Antibody designs against the CPCC domain-containing protein of Oerskovia douganii

A leucine on a short helix, reached by both antibody chains at once, marks this site on the cysteine-rich CPCC domain-containing protein of Oerskovia douganii. The binder is an antibody Fv, numbered sequentially along each chain. All structures and shifts in binding described here come from computation, not experiment.

Target sequence: MTVGSARPENFPCPCCGYLVFESRPGSQSICPVCFWEDDEMQLRWPLLAGCSNKVSLVEAQANYQLLGASEERFLTKVRIAEKCESRSPGWRVIDLSRDIFEATLESWRPWPKDRVVLYWWTPQFWNLHPRLD

Starting Fv: VH: QVQLQQSGPELVRPGVSVKISCKGSGHSSTRHVTHWVRQSHVKSLEWIGVIRVNDGEANYNQRFKGKATMTVDKSSSTAYLELARLTSEDSAIYYCSRYDTEDDKLVKYWGQGTTLTVSS VL: DIMLTQSPLSLPVSLGDQASISCRSSQGPLHLNGYSFFEWYLQKPGQSPKLLIYKVSKRSSGVPDRFSGSGSGTDFILKISRVEAEDLGVYYCFQAYGNRITFGGGTKLEIK

This is the structural model for those sequences.
Amino acid sequence: MTVGSARPENFPCPCCGYLVFESRPGSQSICPVCFWEDDEMQLRWPLLAGCSNKVSLVEAQANYQLLGASEERFLTKVRIAEKCESRSPGWRVIDLSRDIFEATLESWRPWPKDRVVLYWWTPQFWNLHPRLD
Amino acid sequence: QVQLQQSGPELVRPGVSVKISCKGSGHSSTRHVTHWVRQSHVKSLEWIGVIRVNDGEANYNQRFKGKATMTVDKSSSTAYLELARLTSEDSAIYYCSRYDTEDDKLVKYWGQGTTLTVSS
Amino acid sequence: DIMLTQSPLSLPVSLGDQASISCRSSQGPLHLNGYSFFEWYLQKPGQSPKLLIYKVSKRSSGVPDRFSGSGSGTDFILKISRVEAEDLGVYYCFQAYGNRITFGGGTKLEIK
């Protein structure tokens, strides 16, 4: 990266929606706003716990809405989003009555080529438009 | 000692609006999610809503939509609750609260309460 | 809306007794959103409420181990193994499930 280059496009934290990650899902980076770790397994299966994050993505979202961090132990570590850290357009918490996720880790469906289709709030969400394999 | 400081008691006539403030001192000024709750003799504790300072996004108890408006001032970390078209049924003590941790355990700090009396 | 029904409304005890307070949620198992927070609070006269128990059974900071919470599904219980004078007051249960949050009506713990 050269000096003076435009800032690379950032990717959203799925727990809080802020554009804090420098790469597509699976970077293992920690969101500074809510302290969620970028684990693609927990994005693809948002009820899955005990991976990079102790809690599932659905639990982490509930914690963030109620407490202000992905887990209570991180309340002293999180910070307010910076001016350059906007929220992904249209981001919202998961609504399990509306959003469709795979039932098990043993899904026959291969990983998508572009993991941004795992973002449930976007028109590109892969479970709105089933893929042919 | 960490405290949430609320604005003082209000005595108002029916039909007007009132705005209650909640400001943290010490480390509570860095918490960015504020809950509002009221307590009356008749209904005891009722959750009004929650607001996040990062985006001013609020979730309201459905019973308070149209009655309550929550806002925040990000620069001062002060939360506000505005109550509109007041009636005697809105007479209550209004609390703000924020979650925090002590020794890796969840705690909750509360304001001292703001008494609202709506009378003619 | 969630309704939390506490029982009993008033619980007279002698110091040193065990006390139990029940809270029942009007929501069945809420599997669609996957998550519920369940808490217990104590409010003494003239004071703001104080958090005692969170996540059904975890004690908040400074809460003595004579307090325990349990429950699952729709039924939750707070137990005090040996009531002391500072335990007197009104106990409230609290549930957050998704964006729906409510308090119970309260149980007054008082000396016989």
């Amino acid at each position: 990266m050269t000096v003076g280059s435009a800032r690379p496009e950032n990717f959203p934290c799925p727990c809080c929606g802020y554009l804090v990650f420098e790469s597509r899902p699976g970077s293992q980076s920690i969101c500074p706003v809510c302290f969620w770790e970028d684990d693609e397994m927990q994005l693809r299966w948002p009820l899955l716990a005990g991976c990079s994050n102790k809690v599932s993505l659905v639990e982490a979202q509930a914690n963030y809405q109620l407490l202000g961090a992905s887990e209570e132990r991180f309340l002293t570590k999180v910070r307010i989003a910076e001016k350059c850290e906007s929220r992904s357009p249209g981001w919202r918490v998961i609504d399990l009555s509306r959003d469709i996720f795979e039932a098990t880790l043993e899904s026959w469906r291969p990983w998508p080529k572009d993991r941004v289709v795992l973002y449930w709030w976007t028109p590109q969400f892969w479970n709105l438009h089933p893929r042919l394999d | 000692q960490v405290q949430l400081q609320q604005s003082g008691p209000e005595l108002v006539r029916p039909g007007v609006s009132v705005k209650i403030s909640c400001k943290g001192s010490g480390h509570s000024s860095t918490r960015h999610v504020t809950h509002w709750v009221r307590q009356s003799h008749v209904k005891s504790l009722e959750w009004i809503g929650v607001i996040r300072v990062n985006d001013g996004e609020a979730n309201y108890n459905q019973r308070f939509k149209g009655k309550a408006t929550m806002t925040v001032d990000k620069s001062s970390s002060t939360a506000y609750l505005e109550l509109a078209r007041l009636t005697s049924e809105d007479s209550a003590i209004y609390y703000c609260s924020r979650y925090d941790t002590e020794d890796d355990k969840l705690v909750k700090y509360w304001g001292q309460g703001t008494t609202l009396t709506v009378s003619s | 809306d969630i309704m939390l029904t506490q029982s009993p409304l008033s619980l007279p005890v002698s110091l040193g007794d065990q006390a139990s307070i029940s809270c029942r949620s009007s929501q069945g198992p809420l599997h669609l959103n996957g998550y519920s927070f369940f808490e217990w609070y104590l409010q003494k006269p003239g004071q703001s409420p104080k958090l005692l128990i969170y996540k059904v059974s975890k004690r908040s900071s400074g809460v003595p181990d004579r307090f325990s919470g349990s429950g699952s599904g729709t039924d939750f219980i707070l137990k005090i193994s040996r009531v002391e004078a500072e335990d007197l007051g009104v106990y409230y249960c609290f549930q957050a499930y998704g964006n729906r949050i409510t308090f119970g009506g309260g149980t007054k713990l008082e000396i016989k």

Binder residues are labelled heavy or light, and all others belong to the target. The leucine is Leu66, which starts among heavy His35, heavy Tyr99, light Phe37 and light Ala96. Heavy CDR-H2 meets the loop residues Tyr18, Ile80 and Arg87, while light Lys55 pairs with Glu59 and Glu72. Each design is built on and compared with the template, the best sequence so far, initially the starting Fv.

1. Heavy D55K, Y99F and T101R with light Y54N are predicted to impair binding. Heavy Lys55 rests on Tyr18, giving up the aspartate's hydrogen bond there and its salt bridge to Arg87. Heavy Arg101 gains a salt bridge to Glu72, heavy Phe99 still covers Leu66 and Leu67, and light 54 remains marginal. The charge reversal near Arg87 is a plausible cost, though it is not isolated.

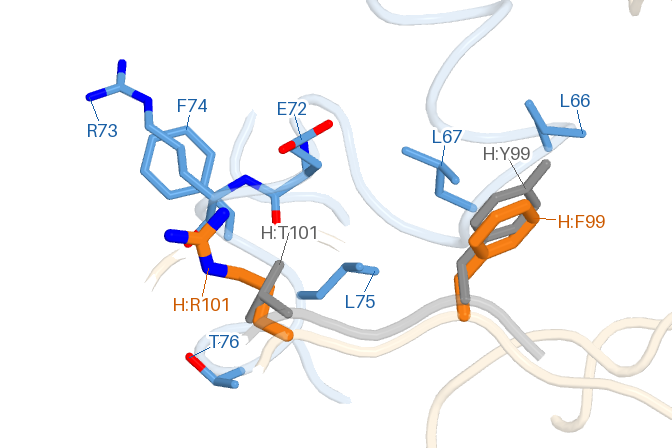
Heavy T101R and Y99F near target Leu66, Leu67 and Glu72, with old side chains gray, new ones orange and target residues blue. Throughout, dashed lines are the polar contacts of just the one model drawn; the text goes by what most predictions agree on, which may be fewer bonds.

2. With heavy T101V, predicted affinity is essentially unchanged. Valine has threonine's shape and lies against Glu72 and Leu75 in the same way, suggesting that the hydroxyl adds little in this template. The threonine stays.

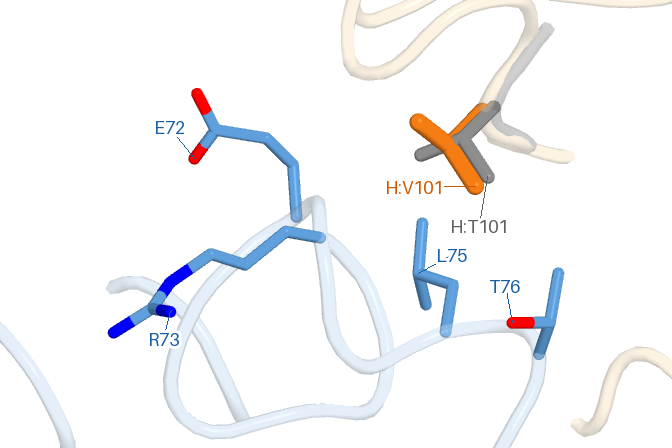
Heavy T101V beside target Glu72 and Leu75.

3. Predicted affinity rises with heavy H32Q, N54S and D100T plus light N33S. Heavy Gln32 keeps the histidine's contacts with Val78 and Ile80, adds Gly68 and hydrogen-bonds to the Arg79 backbone. Heavy Ser54 gives up Tyr64 and Ile80 but retains the bond to the Ala81 backbone, and its own backbone bonds to Tyr18. The other two positions hardly engage the target. Polar side chains may suit this loop's exposed backbone, but the credit belongs to the set, and all four changes enter the template.

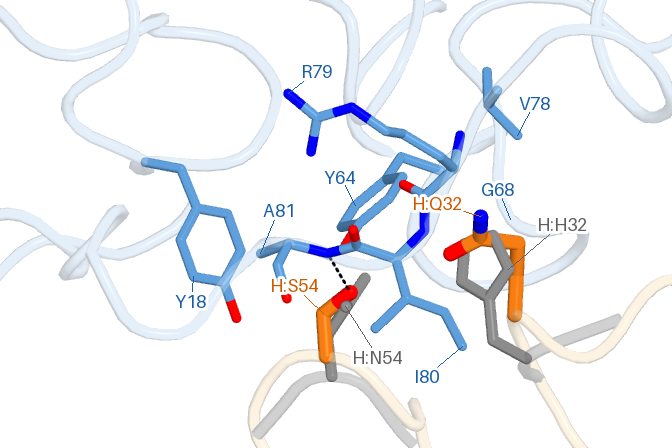
Heavy N54S and H32Q among target Tyr18, Gly68 and Val78 to Ala81.

4. Heavy T30L, V50I and Y99L with light F94I make the modelled interaction much weaker. Heavy Leu99 reaches only Leu67, and light Ile94 loses the phenylalanine's slight touch on Leu66. Heavy Ile50 now meets Leu66, while heavy Leu30 has no lasting contact. Heavy Gln32 also lets go of Arg79 and Ile80. Removing aromatic rings around Leu66 may account for part of the loss.

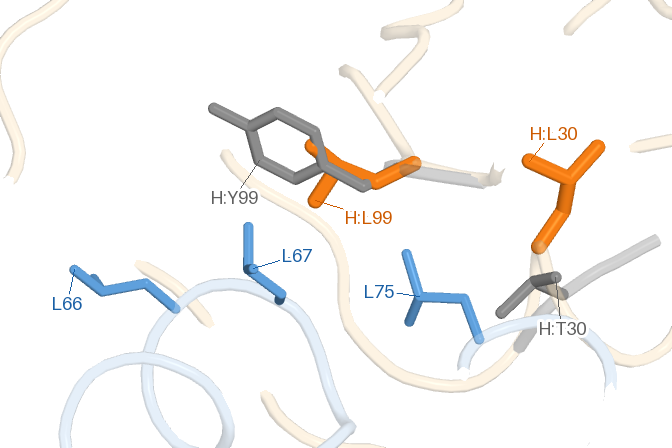
Heavy Y99L and T30L with target Leu66, Leu67 and Leu75.

5. Pairing heavy Y99I with light Y35K lowers predicted affinity. Like leucine, heavy Ile99 holds Leu67 but misses Leu66, which both aromatic residues at this position reach. Light Lys35 loses the tyrosine's packing on Val58 and Glu59 and forms no steady salt bridge in return. Either lost ring could be responsible.

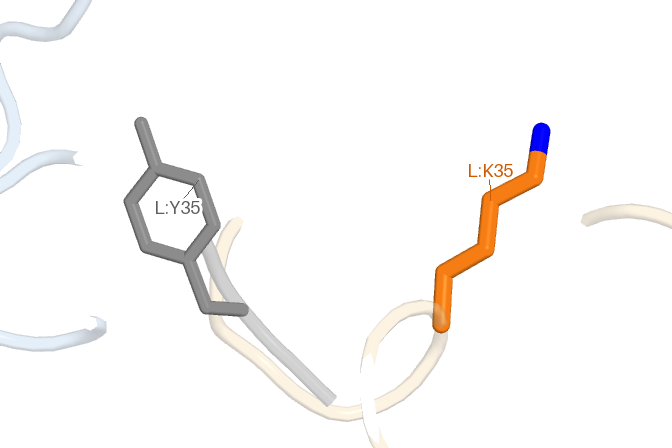
Light Y35K, with the old binder laid onto the new pose and no target residue close enough to be drawn.

6. For heavy T30L, E57T and L106F with light Y35E, predicted affinity falls sharply. Heavy Thr57 cannot keep the glutamate's salt bridge to Arg87. Light Glu35 leaves Val58 and only grazes Glu59, whose charge it shares. Heavy Phe106 extends from Leu67 to Glu72 and Leu75, and heavy Leu30 stays peripheral. The lost pairing and packing probably outweigh the added surface.

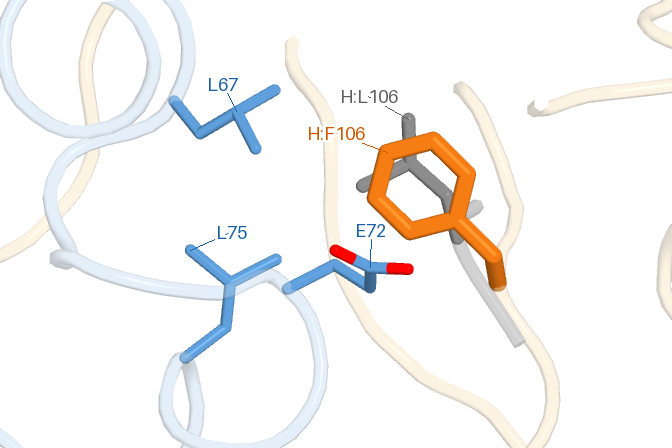
Heavy L106F against target Leu67, Glu72 and Leu75.

7. The modelled interaction gets weaker with heavy S54I and light L32M. Heavy Ile54 leans on Ile80 and loses the serine's hydrogen bonds to Tyr18 and the Ala81 backbone. Heavy Lys74 also loses its bond to Ala81. Light 32 had only a faint contact with Leu96 to lose, so a branched hydrocarbon at a hydrogen-bonding position is the likelier cause.

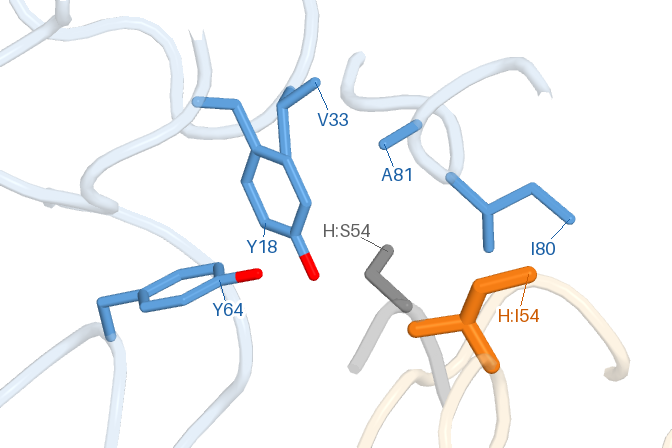
Heavy S54I near target Tyr18, Ile80 and Ala81.

8. Heavy V33T, V53H and E57W with light I101M are predicted to impair binding severely. The complex cannot be modelled with confidence, so the new contacts are unknown. In the template, heavy Val33 lies on Leu67 and Gly68, heavy Val53 on Ile80, and heavy Glu57 pairs with Arg87, while light Ile101 skims Leu66. Making both valines more polar while removing the acid may disturb too much at once.

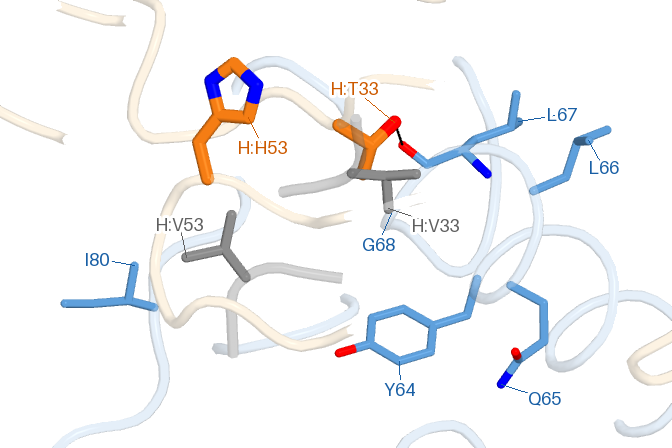
Heavy V33T and V53H with target Leu67, Gly68 and Ile80.

9. Predicted affinity decreases with heavy D55N alone. Asparagine is about the same size and still hydrogen-bonds to Tyr18, but the salt bridge to Arg87 disappears. Heavy Ser54 and Lys74 also lose their bonds to Ala81. The negative charge therefore appears to matter, consistent with design 1.

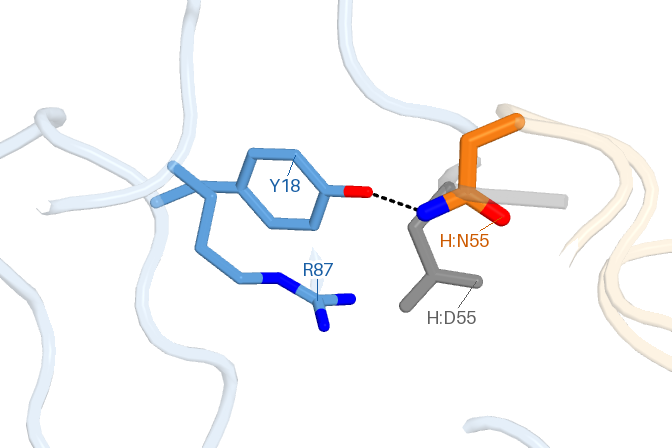
Heavy D55N with target Tyr18 and Arg87.

10. Heavy Q32S and R52L together leave predicted affinity about where it is. The shorter heavy Ser32 drops the Arg79 bond and the packing on Val78 and Ile80. Heavy Leu52 trades the arginine's hydrogen bonds to Gln65 for packing on Tyr64. A loss and a gain may cancel, or both changes may matter little. Neither is kept.

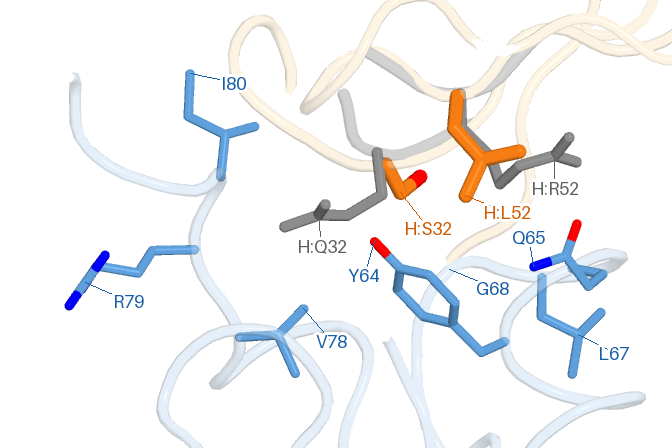
Heavy Q32S and R52L near target Tyr64, Gln65 and Val78 to Ile80.

11. Heavy S54Y is predicted to impair binding. The ring spreads over Tyr18, Ile80 and Ala81, but the serine's hydrogen bonds vanish, as does the bond from heavy Lys74 to Ala81. Together with design 7, this suggests that bulk here does not repay the lost polar contacts.

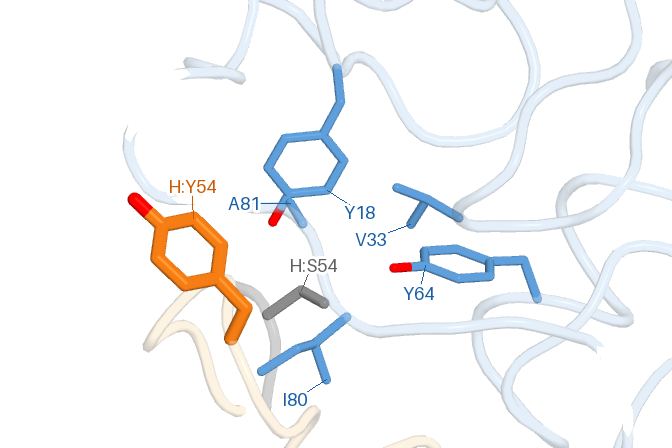
Heavy S54Y among target Tyr18, Ile80 and Ala81.

12. Light S33K makes no appreciable difference to the modelled interaction. Neither side chain holds a lasting target contact, so the new charge seems to have no partner, although light Leu32 gains a contact with Ser97. The template keeps serine.

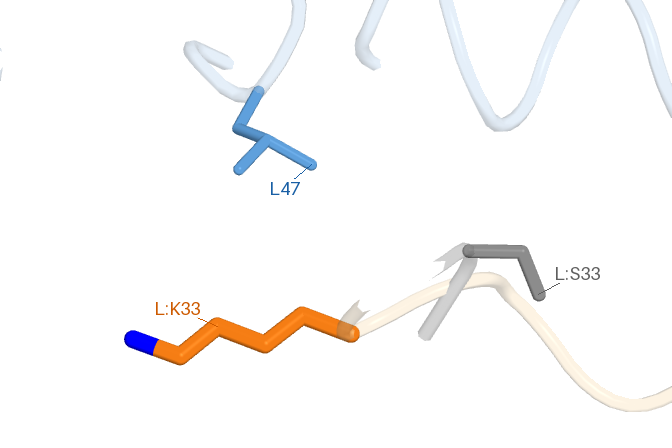
Light S33K near target Leu47, with the old binder laid onto the new pose.

13. With heavy D55N and E57L plus light F37L and Y54I, predicted affinity drops steeply. No reliable pose emerges, so only the template's contacts offer clues. The changes remove both acids facing Arg87, the light Phe37 ring on Ala62, Asn63 and Leu66, and a marginal tyrosine near Glu72. Heavy D55N is already unfavorable alone, and the others probably compound it.

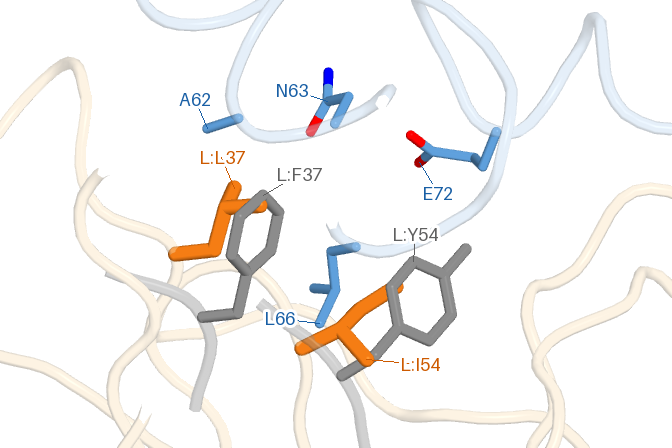
Light F37L and Y54I with target Ala62, Asn63, Leu66 and Glu72.

14. Heavy R31F and K108A are predicted to improve binding. Heavy 31 only brushes Ile80 before and after, and heavy 108 has no steady contact in either form. Elsewhere, heavy Arg52 settles on Tyr64, heavy Thr101 bonds to the Glu72 backbone, and light Tyr35 exchanges Val58 packing for a hydrogen bond to Glu59. Direct contacts do not explain the gain, which might reflect loop shape or reduced positive charge. Both changes join the template.

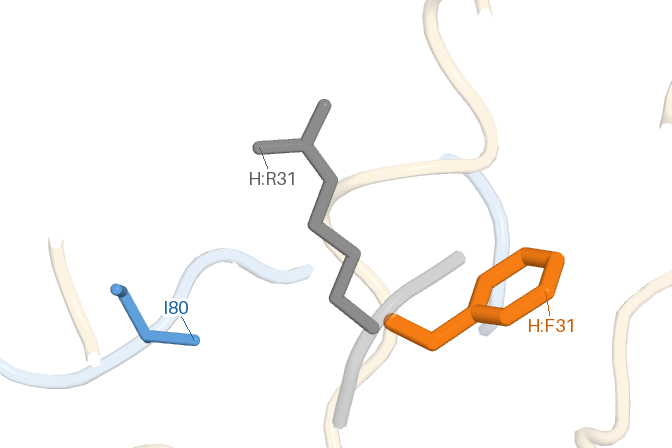
Heavy R31F beside target Ile80.

15. Predicted affinity increases with heavy R52F. The arginine hydrogen-bonds to Gln65 and the Tyr64 backbone but sits close to the like charge of Arg87. Phenylalanine packs against Tyr64 and Gln65 without that charge, and heavy Gln32 gains a bond to the backbone of target Val33. Relieved repulsion and ring packing probably both help. Leucine also removes the charge in design 10, but its accompanying change prevents a clean comparison. This design becomes the template.

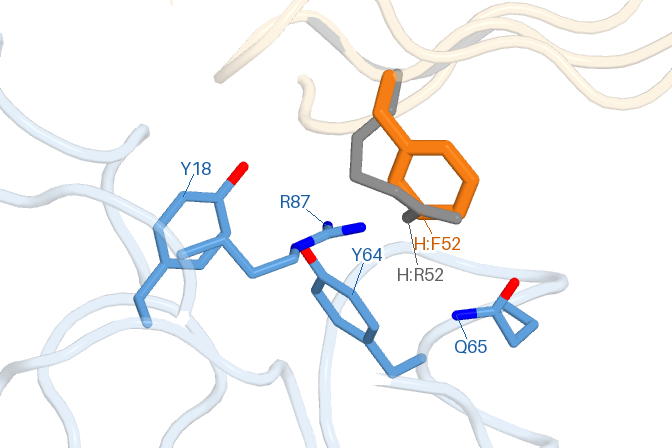
Heavy R52F among target Tyr64, Gln65 and Arg87.

16. Heavy S54I with light Y54E, F94Y and I101L makes the modelled interaction far weaker. Heavy Ile54 again lacks the Ala81 backbone bond. Light Glu54 replaces packing on Glu72 with a like charge, light Tyr94 eases away from Leu66, and light Leu101 stays marginal. The pose shifts, and heavy Gln32 loses its backbone bonds to the target. Repulsion plausibly adds to the cost of isoleucine.

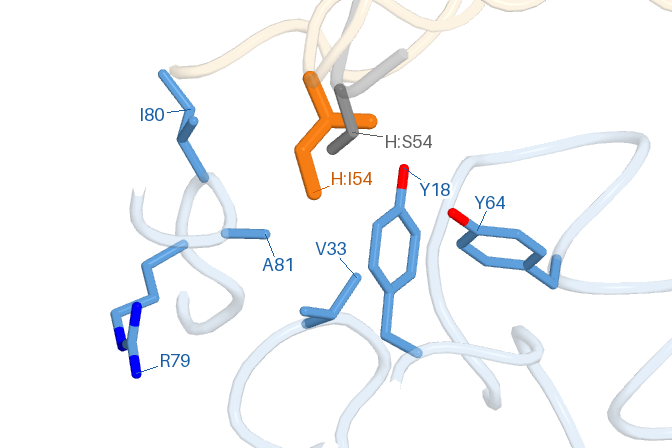
Heavy S54I with target Tyr18, Val33 and Ala81.

17. After light G34L, predicted affinity holds roughly steady. Leucine reaches Val58 and Leu96, where glycine has no lasting contact, but light Leu32 loses its packing on Ser97. The exchange may simply balance out, and the change is not kept.

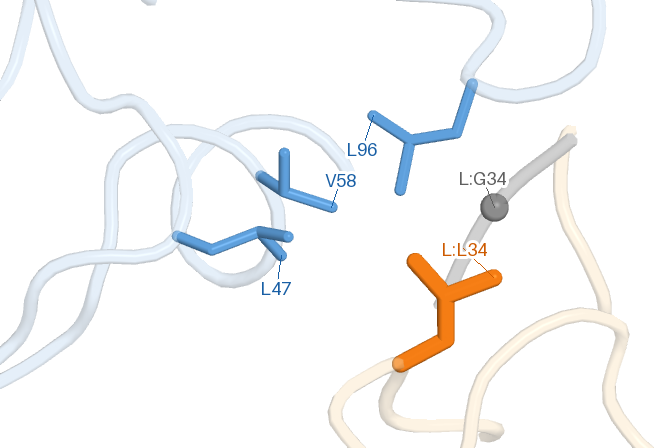
Light G34L near target Val58 and Leu96, with the old binder laid onto the new pose.

The best overall is design 15, carrying heavy R31F, H32Q, R52F, N54S, D100T and K108A with light N33S. Its interface is modelled confidently, and its predicted affinity is far higher than that of the starting Fv.

Final Fv: VH: QVQLQQSGPELVRPGVSVKISCKGSGHSSTFQVTHWVRQSHVKSLEWIGVIFVSDGEANYNQRFKGKATMTVDKSSSTAYLELARLTSEDSAIYYCSRYTTEDDKLVAYWGQGTTLTVSS VL: DIMLTQSPLSLPVSLGDQASISCRSSQGPLHLSGYSFFEWYLQKPGQSPKLLIYKVSKRSSGVPDRFSGSGSGTDFILKISRVEAEDLGVYYCFQAYGNRITFGGGTKLEIK

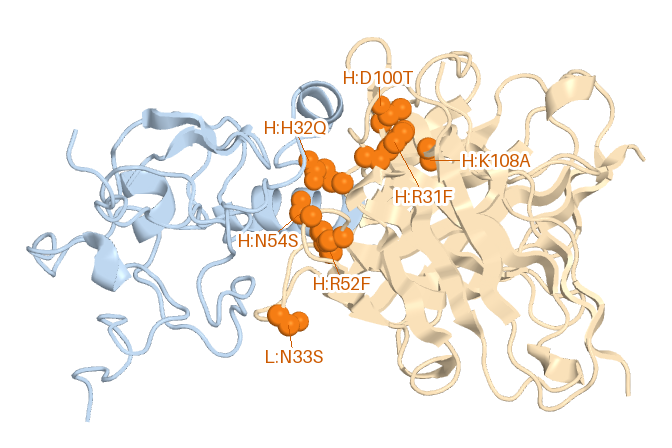
The whole final complex, with the target pale blue, the binder pale orange and side chains that differ from the start as orange spheres.

The predictions favor a hydrophobic, largely aromatic surround for Leu66 and Leu67, supplied by heavy Tyr99, Val33 and Leu106 and light Phe37, Phe94 and Ala96, with heavy His35 bonding to the Leu66 backbone. Further along the helix, light Tyr35 covers Val58 and Glu59. Designs with aliphatic heavy 99 or charged light 35 all fare worse in the models, though always with other changes present.

The clearest preferences lie in CDR-H2, where single changes favor phenylalanine over arginine at heavy 52, small polar serine over tyrosine at heavy 54, and aspartate over asparagine at heavy 55, opposite Arg87. Heavy Val53 on Ile80 and heavy Gln32 along the neighboring backbone complete this side, although the glutamine's own contribution is unresolved. Across the site, light Lys55 pairs with Glu59 and Glu72, and light Lys58 with Glu72. The predictions argue against bulk at heavy 54, positive charge near Arg87 and, more tentatively, acids facing Glu59 or Glu72.